# Binding a loop surface of D-lyxose ketol-isomerase

A proline sat on the surface of our target, D-lyxose ketol-isomerase, offering a small nonpolar ring among loops rich in charged residues and exposed backbone. Facing it was a 92-residue minibinder. Every structure and binding effect here was a computed estimate, which only experiments could confirm.

The target sequence was: MLRSELNEIIRAGEDFIASFGFKMPPFAAWSPADWRANKDRAGAIIGPRLGWDITDYGFGSFTKKGLLLFTVRNGTLDNLKRGTGMVYAEKIMISRANQLTPMHWHKMKTEDIIVRGGAPLEVKLYNVAADGVSIDRERPVTVMCDGLARTVAPGGTVVLEPGESITLEPGQAHAFWGKDGDCLIGEVSTVNDDETDNYFLEPVSRFPSVEEEAEAYRLIVPDYKGL

The starting binder was: QEEFKKLAKEEALKVVEKLKEEEVSKLLKELYEKNKNNPSFQIQAVYALDVDGKRYGKHVIITKDNVKIDIEIPEEGKERVLILTLKEYGLE

Co-folded model of the target and the binder:
């Protein structure tokens, strides 16, 4: 991906988020210069990898397969064991019109995906098979949506309108996209390990290859290594 | 509680060799070639393979430093984690 493409994705994302009145933490607006000025005191932001994140899943077509994310907060298992510090995670995400987040599941993470505004979110579901590495094409999937159960056939979908949410437990494989429009999505979850607790049905590359043909508008999480 | 017994290393390596014959290995190599110039790249895949009447599950994570492969037979409660260089896995 070109750096200028990342810049445009983030600018459009900022405008979309702001159009719903959602307030981002101060570091969401840090320029590269702001990051350099704050790096020595930003350990609690850099360490848990908070901030902007963009993926095209390695397929080279962000609008077809991709996601813009912002990790607002994230905890650690050590914090959970101590009973102090941050013990949960929160993200804001934008799925564009029919922009696929590919089929994946978690072994540890329980998460709620919450539609905060815009178009509905469509979520395709399977149970993970007993082998732990494939999908179950036979058993129906039951999920909780705002305290009420919904059941779909394997590979069936649930449509979430603004304000609705879905609880996705370990072993519930899911893919999602903005249904015919752009969707603002919140996520709350147990502590999150994005590097190791993602099981994609099709091989993916989680982080974009960035051609630095322009100056960065905002840093993304992979850029923190250069600070 | 999961108390997995260790899968023999020789058996795990045989599974890795059989993987090289699969279409999924071509997809992983294509993703690697497409993304190898990104120093933060992380390729992830999970898939199943049937070898000698046993079904093996694999979770593969590829970075610039290594290939980490967790090979499991969930029905027997056996697993082994292999850490290979990119050259040992066949990507370089």
């Amino acid at each position: 991906m070109l750096r200028s493409e990342l810049n445009e994705i983030i600018r459009a994302g900022e405008d979309f988020i702001a159009s719903f009145g959602f307030k981002m933490p101060p570091f969401a607006a840090w320029s590269p210069a702001d990051w350099r000025a704050n790096k020595d005191r930003a350990g609690a932001i850099i360490g848990p990898r908070l901030g902007w994140d963009i993926t095209d899943y390695g397929f080279g077509s962000f609008t077809k397969k991709g996601l813009l994310l912002f990790t607002v907060r994230n905890g650690t298992l050590d914090n959970l064991k101590r009973g102090t510090g941050m013990v949960y995670a929160e993200k804001i995400m934008i799925s564009r019109a029919n922009q696929l987040t590919p089929m994946h599941w978690h072994k540890m993470k329980t998460e709620d995906i919450i539609v905060r505004g815009g178009a509905p979110l469509e979520v395709k579901l399977y149970n993970v098979a007993a082998d732990g590495v494939s999908i179950d094409r036979e058993r129906p999937v039951t999920v909780m949506c705002d305290g009420l159960a919904r059941t779909v056939a394997p590979g069936g979908t649930v449509v979430l309108e603004p304000g609705e949410s879905i609880t996705l437990e370990p072993g519930q494989a899911h893919a999602f996209w903005g249904k015919d429009g752009d969707c603002l999505i919140g996520e709350v979850s147990t502590v999150n390990d994005d590097e190791t607790d993602n099981y994609f049905l099709e091989p993916v590359s989680r982080f974009p290859s960035v051609e630095e043909e322009a100056e960065a508008y905002r840093l993304i999480v992979p850029d923190y290594k250069g600070l | 509680q999961e108390e997995f017994k260790k899968l023999a290393k020789e058996e795990a390596l045989k599974v890795v060799e059989k993987l090289k014959e699969e279409e999924v290995s071509k997809l992983l190599k294509e993703l690697y070639e497409k993304n190898k110039n990104n120093p933060s790249f992380q390729i992830q895949a999970v898939y199943a393979l049937d070898v000698d009447g046993k079904r093996y599950g694999k979770h593969v994570i590829i970075t610039k430093d290594n290939v980490k492969i967790d090979i499991e037979i969930p029905e027997e409660g056996k697993e082994r984690v292999l850490i290979l260089t990119l050259k040992e896995y066949g990507l370089e």

That proline was the target's P203. The binder's second helix lay against it, the first strand followed the target's V204 to R206, and the second strand reached N198 and Y199. Each mutant was built from, and compared with, the best binder so far, which we called the working design. All mutations were in the binder.

## H59K

H59K seemed to hurt predicted binding badly. In the second strand, histidine had hydrogen-bonded to the backbone of the target's N198 and rested against Y199. With lysine, no reliable complex emerged. A flexible, charged chain was probably a poor substitute for a flat ring that could both pack and hydrogen-bond.

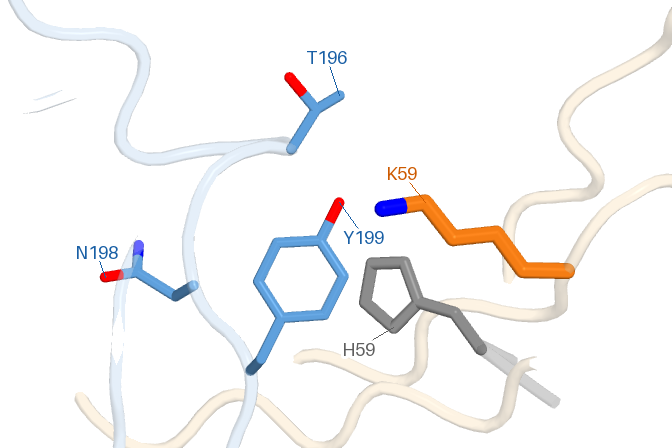
H59K overlaid on the earlier pose near T196, N198 and Y199, with the old side chain gray, the new one orange and target residues blue. In every panel, a dashed line is a polar contact in that particular model; the discussion ignores those that don't recur across predictions.

## Q42I and Y47Q

Together, Q42I and Y47Q greatly weakened predicted binding. The binder's loop residue Q42 had paired backbones with the target's R206 and leaned on F207, while Y47, in the first strand, only grazed the target's V133. The mutant could not be placed with confidence, and we could not tell which mutation was responsible.

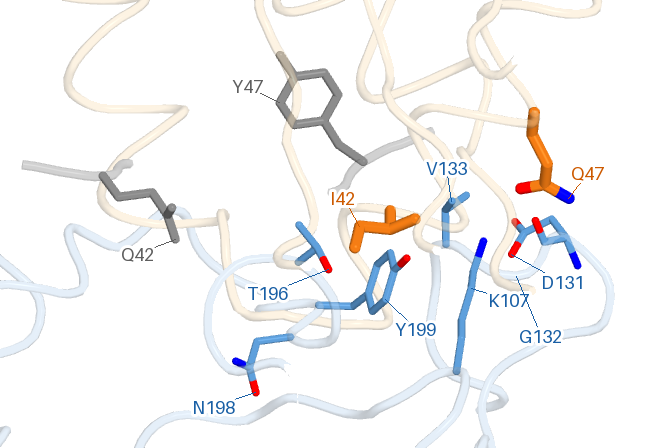
Q42I and Y47Q overlaid on the earlier pose, with target residues including D131, V133 and Y199.

## L31Q

The modelled complex with L31Q was likely about as tight as with the working design. Glutamine kept this helix position's contacts with the target's G58, P203 and V204, and added hydrogen bonds to the backbone of Y57 and P203. Those bonds may only have repaid the cost of taking a polar group out of water.

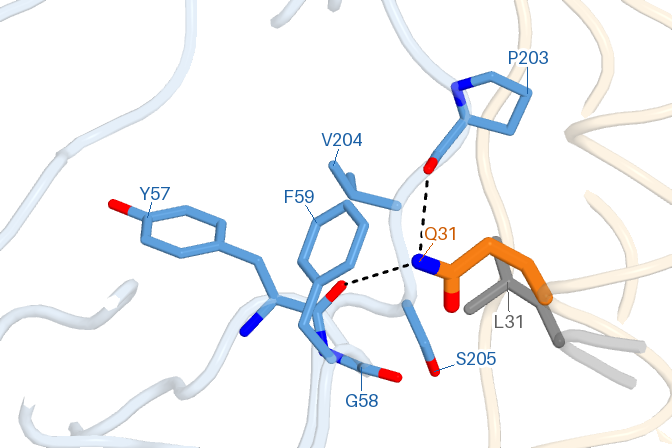
L31Q beside the target's Y57, G58, P203 and V204.

## A45I

The A45I form was predicted to perform far worse than the working design. Alanine, in the first strand, had sat against the target's P203, and isoleucine left no dependable pose. The space apparently suited a methyl group and could not take a larger, branched side chain.

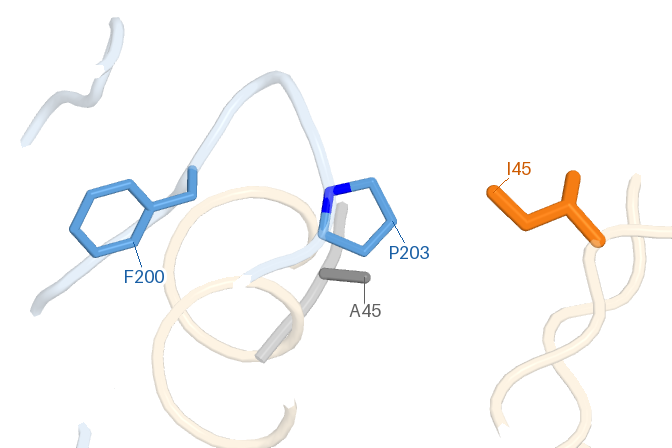
A45I overlaid on the earlier pose near the target's F200 and P203.

## L31V

The calculation for L31V suggested essentially unchanged binding. Valine still touched the target's P203 and V204 but no longer reached G58, whose backbone gained a hydrogen bond from the binder's N35. Position 31 appeared to be forgiving of both size and polarity.

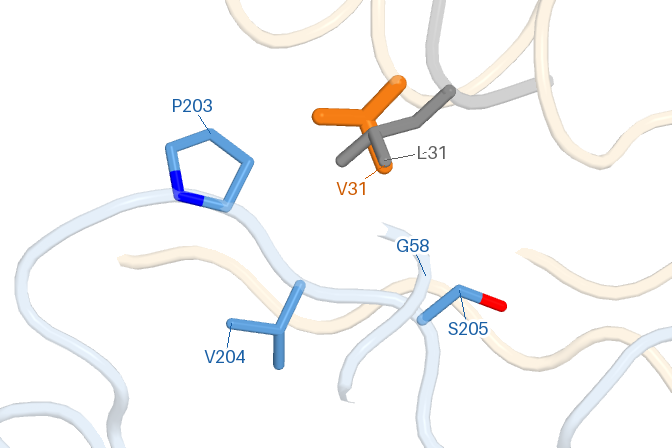
L31V with the target's G58, P203, V204 and S205.

## L31V and I43V

Pairing L31V with I43V seemed not to matter for predicted binding. Valine 31 again gave up the target's G58, this time touching S205 as well as P203 and V204. In the first strand, valine 43 lay against S205 as isoleucine had, suggesting that the extra carbon contributed little. We still had the starting binder as our working design.

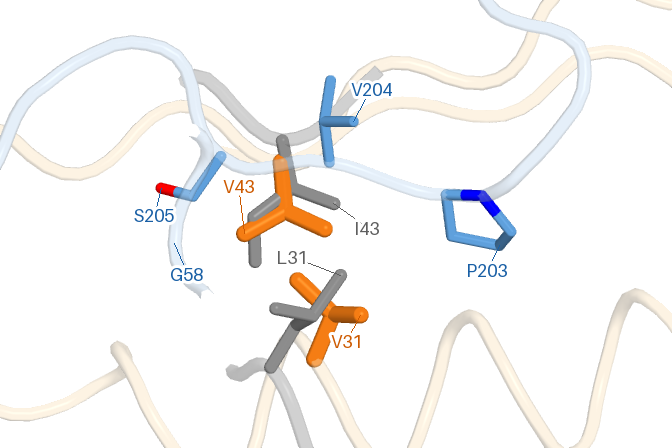
L31V and I43V near the target's P203, V204 and S205.

## Q44D and G57I

Q44D with G57I weakened binding in the model. Q44, in the first strand, had hydrogen-bonded to the backbone of the target's E195, paired backbones with V204 and rested on R206. The binder's G57, in the second strand, had only brushed the target's V133. No trustworthy pose remained. Aspartate's shorter reach and lack of a side-chain donor offered one explanation, though bulk replacing glycine offered another.

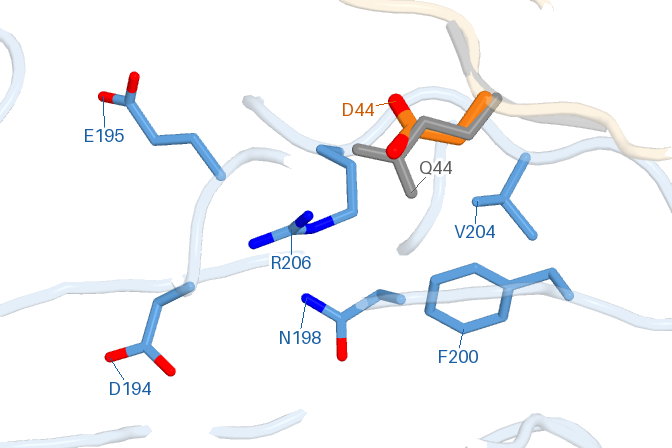
Q44D among the target's D194, E195, V204 and R206.

## Q42Y

With Q42Y, the predicted complex was likely no different in strength. Tyrosine kept the backbone bond to the target's R206 and the contact with F207, added packing against E195 and R206, and hydrogen-bonded to the E195 backbone. The binder's Q44 also picked up the target's N198 and F200. A busier interface, then, did not guarantee a better prediction.

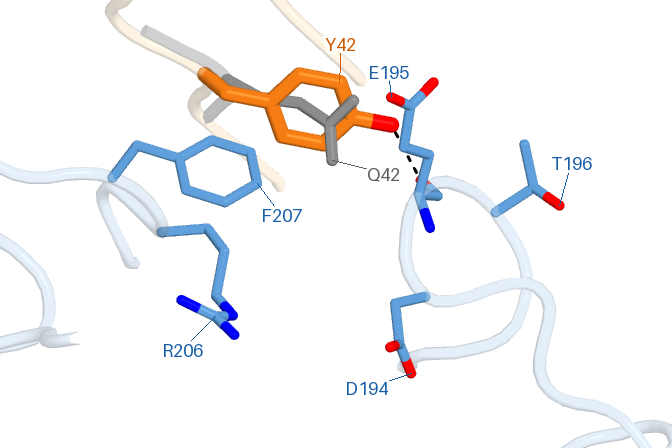
Q42Y beside the target's E195, R206 and F207.

## K58E

The K58E form fared far worse than the working design in the prediction. This second-strand lysine had only skimmed the target's V133, yet glutamate left the binder without a credible pose. The contacts did not explain this, although a new negative charge might have been unwelcome near an acidic surface.

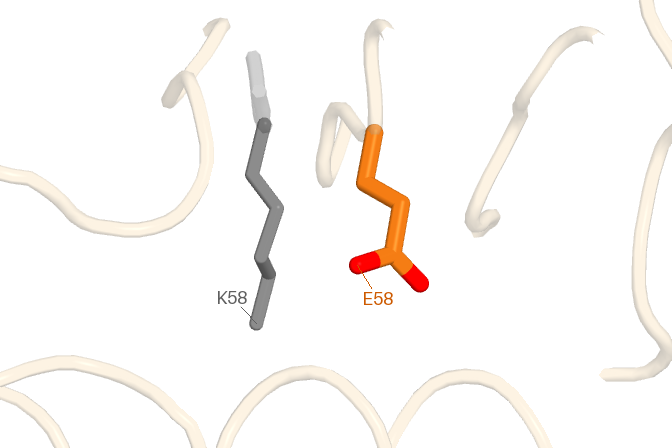
K58E overlaid on the earlier pose, with no target residue close enough to be drawn.

## I43R and V46P

Modelling I43R with V46P suggested much poorer binding, with no settled pose. In the first strand, I43 had touched the target's S205, and V46 had nestled among W105, V133 and Y199. Proline lacks a backbone NH and often disrupts strands, while arginine brought bulk and charge, so either could have done the damage.

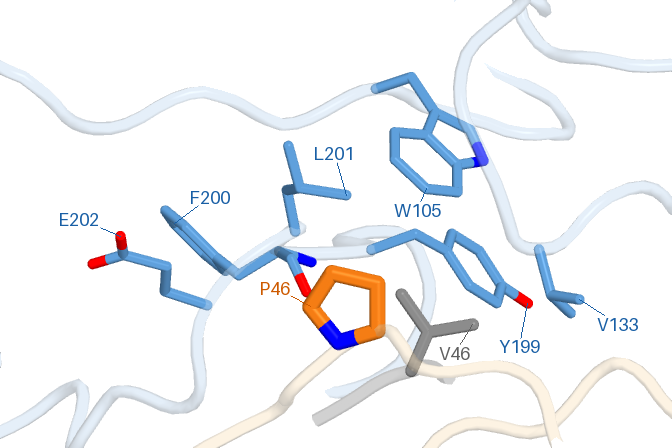
V46P overlaid on the earlier pose near the target's W105, V133 and Y199.

## H59F

H59F appeared very harmful to predicted binding, and the complex could not be modelled reliably. Phenylalanine offered a ring for the target's Y199, but no nitrogen to replace histidine's hydrogen bond to the N198 backbone. Taken with lysine, this suggested that the position needed compact shape and polarity together.

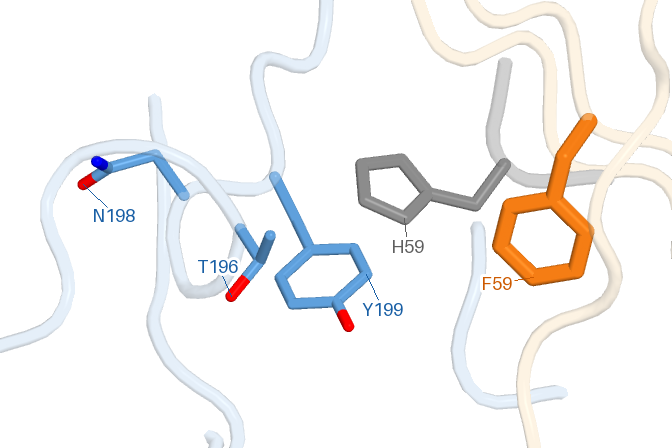
H59F overlaid on the earlier pose near the target's T196, N198 and Y199.

## L28Y and H59L

Combining L28Y and H59L sharply weakened predicted binding and left the pose uncertain. The binder's L28 had lain against the target's P203 from the second helix. Leucine at 59 could not make histidine's bond to the target's N198, which fitted the earlier results there, but the tyrosine's share remained unknown.

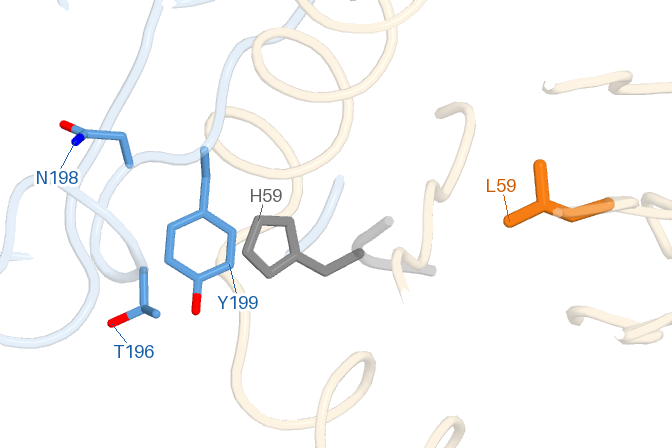
H59L overlaid on the earlier pose near the target's T196, N198 and Y199.

## L27E

The complex bearing L27E was predicted to be far tighter, and this mutant became the working design. Leucine 27, in the second helix, had made no consistent contact with the target. Glutamate settled against P203, while the binder's L28 lost its contact there. No new salt bridge accounted for so large a gain. Perhaps glutamate suited a partly exposed edge, with its carbons on the proline and its charge in water.

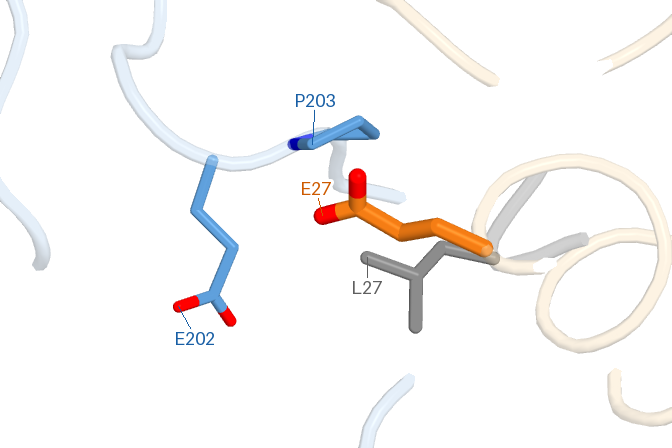
L27E beside the target's E202 and P203.

## Q44E

The Q44E form performed worse in the model than the new working design. Glutamine had been hydrogen-bonding to the backbone of the target's D194. Glutamate kept the backbone pairing with V204 and gained packing and a salt bridge with R206, but lost the D194 bond. As aspartate had hinted, a donor may have been worth more here than a negative charge. We kept glutamine.

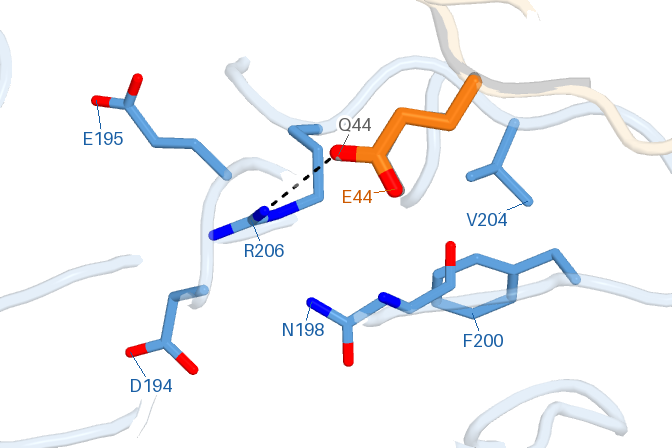
Q44E among the target's D194, E195, V204 and R206.

## N35H and Q42L

The prediction for N35H with Q42L pointed to better binding, and both were carried forward. In the second helix, histidine kept asparagine's hydrogen bond to the target's G58 backbone and its contact with S205, and also packed against G58. Leucine 42 kept the R206 backbone bond and the F207 contact, and added packing on E195 and R206.

Nearby, the binder's K34 moved its hydrogen bond from the target's F59 backbone to G58, L31 left G58, and Q44 gained a bond to the E195 backbone. A snugger fit was plausible, but neither mutation could claim the credit alone.

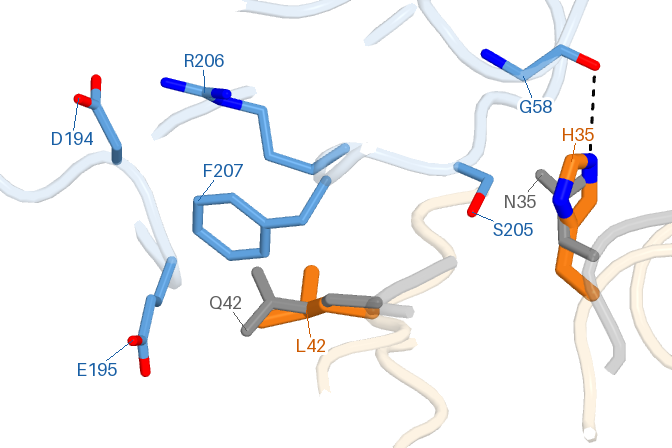
N35H and Q42L with the target's G58, E195, S205, R206 and F207.

## K58L

K58L seemed to help predicted binding, and it joined the working design. Leucine, like lysine, made only glancing contact with the target's V133, so the interface did not explain the gain. Set beside the glutamate result, it suggested that positive charge was dispensable here and negative charge harmful. Leucine may also have steadied the binder's strand.

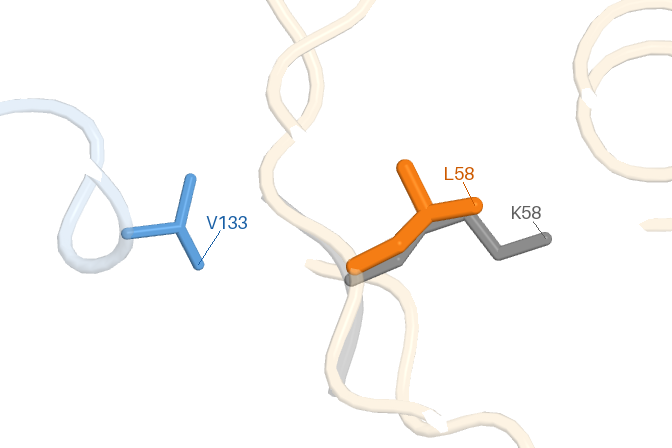
K58L near the target's V133.

## L28F

L28F preserved predicted binding and was not kept. Phenylalanine reached the target's P203, which leucine no longer touched consistently. The binder's H35 gained a hydrogen bond to the target's S209 but stopped packing on G58, and Q44 lost its bonds to the D194 and E195 backbone while touching N198. Gains and losses may have cancelled.

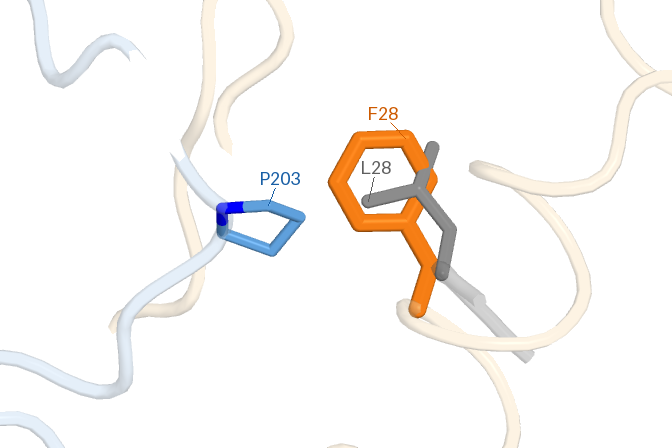
L28F beside the target's P203.

## S40N

The modelled S40N complex was likely no tighter or looser, so serine stayed. This loop residue had sat at the fringe of the target's F207, P222 and K225. Asparagine packed against P222 and hydrogen-bonded to K225, but a bond to a flexible lysine at the rim was probably worth little in competition with water.

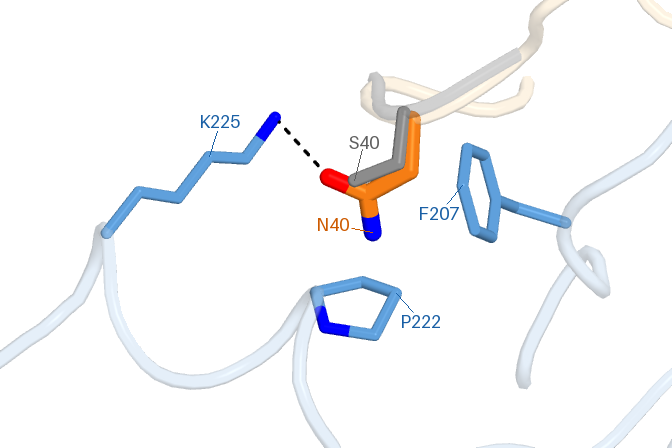
S40N near the target's F207, P222 and K225.

## The design with L27E, N35H, Q42L and K58L

The best design carried these four mutations. It was predicted to bind far better than the starting binder, with a confidently modelled interface.

Its sequence was: QEEFKKLAKEEALKVVEKLKEEEVSKELKELYEKHKNNPSFLIQAVYALDVDGKRYGLHVIITKDNVKIDIEIPEEGKERVLILTLKEYGLE

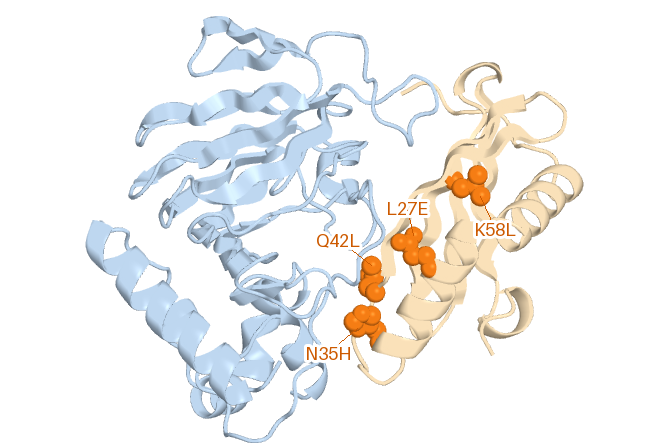
The whole final complex, with the target pale blue, the binder pale orange and the mutated side chains as orange spheres.

## What the predictions favored

So what did this target want? Around its P203, the predictions favored a small residue at binder position 45, glutamate at 27, and a medium-sized side chain at the tolerant position 31. Along its exposed backbone, they favored well-placed hydrogen bonds: the binder's H59 to N198, Q44 to D194 and E195, K34 and H35 to G58, and N38 to F207 and P208. Binder positions 42 and 44 also paired backbones with the target's R206 and V204.

Leucine at 42 was favored in company with histidine at 35, as was leucine at 58. The binder's V46 supplied nonpolar packing against V133 and Y199, and R55 and E72 made salt bridges to the target's D131 and K107, though none of those three was varied alone.

The predictions argued against replacing H59, enlarging A45 or putting an acid at 44 or 58, and, less directly, against proline in the first strand. Extra contacts from positions 28, 31 and 40, or from tyrosine at 42, brought no predicted gain.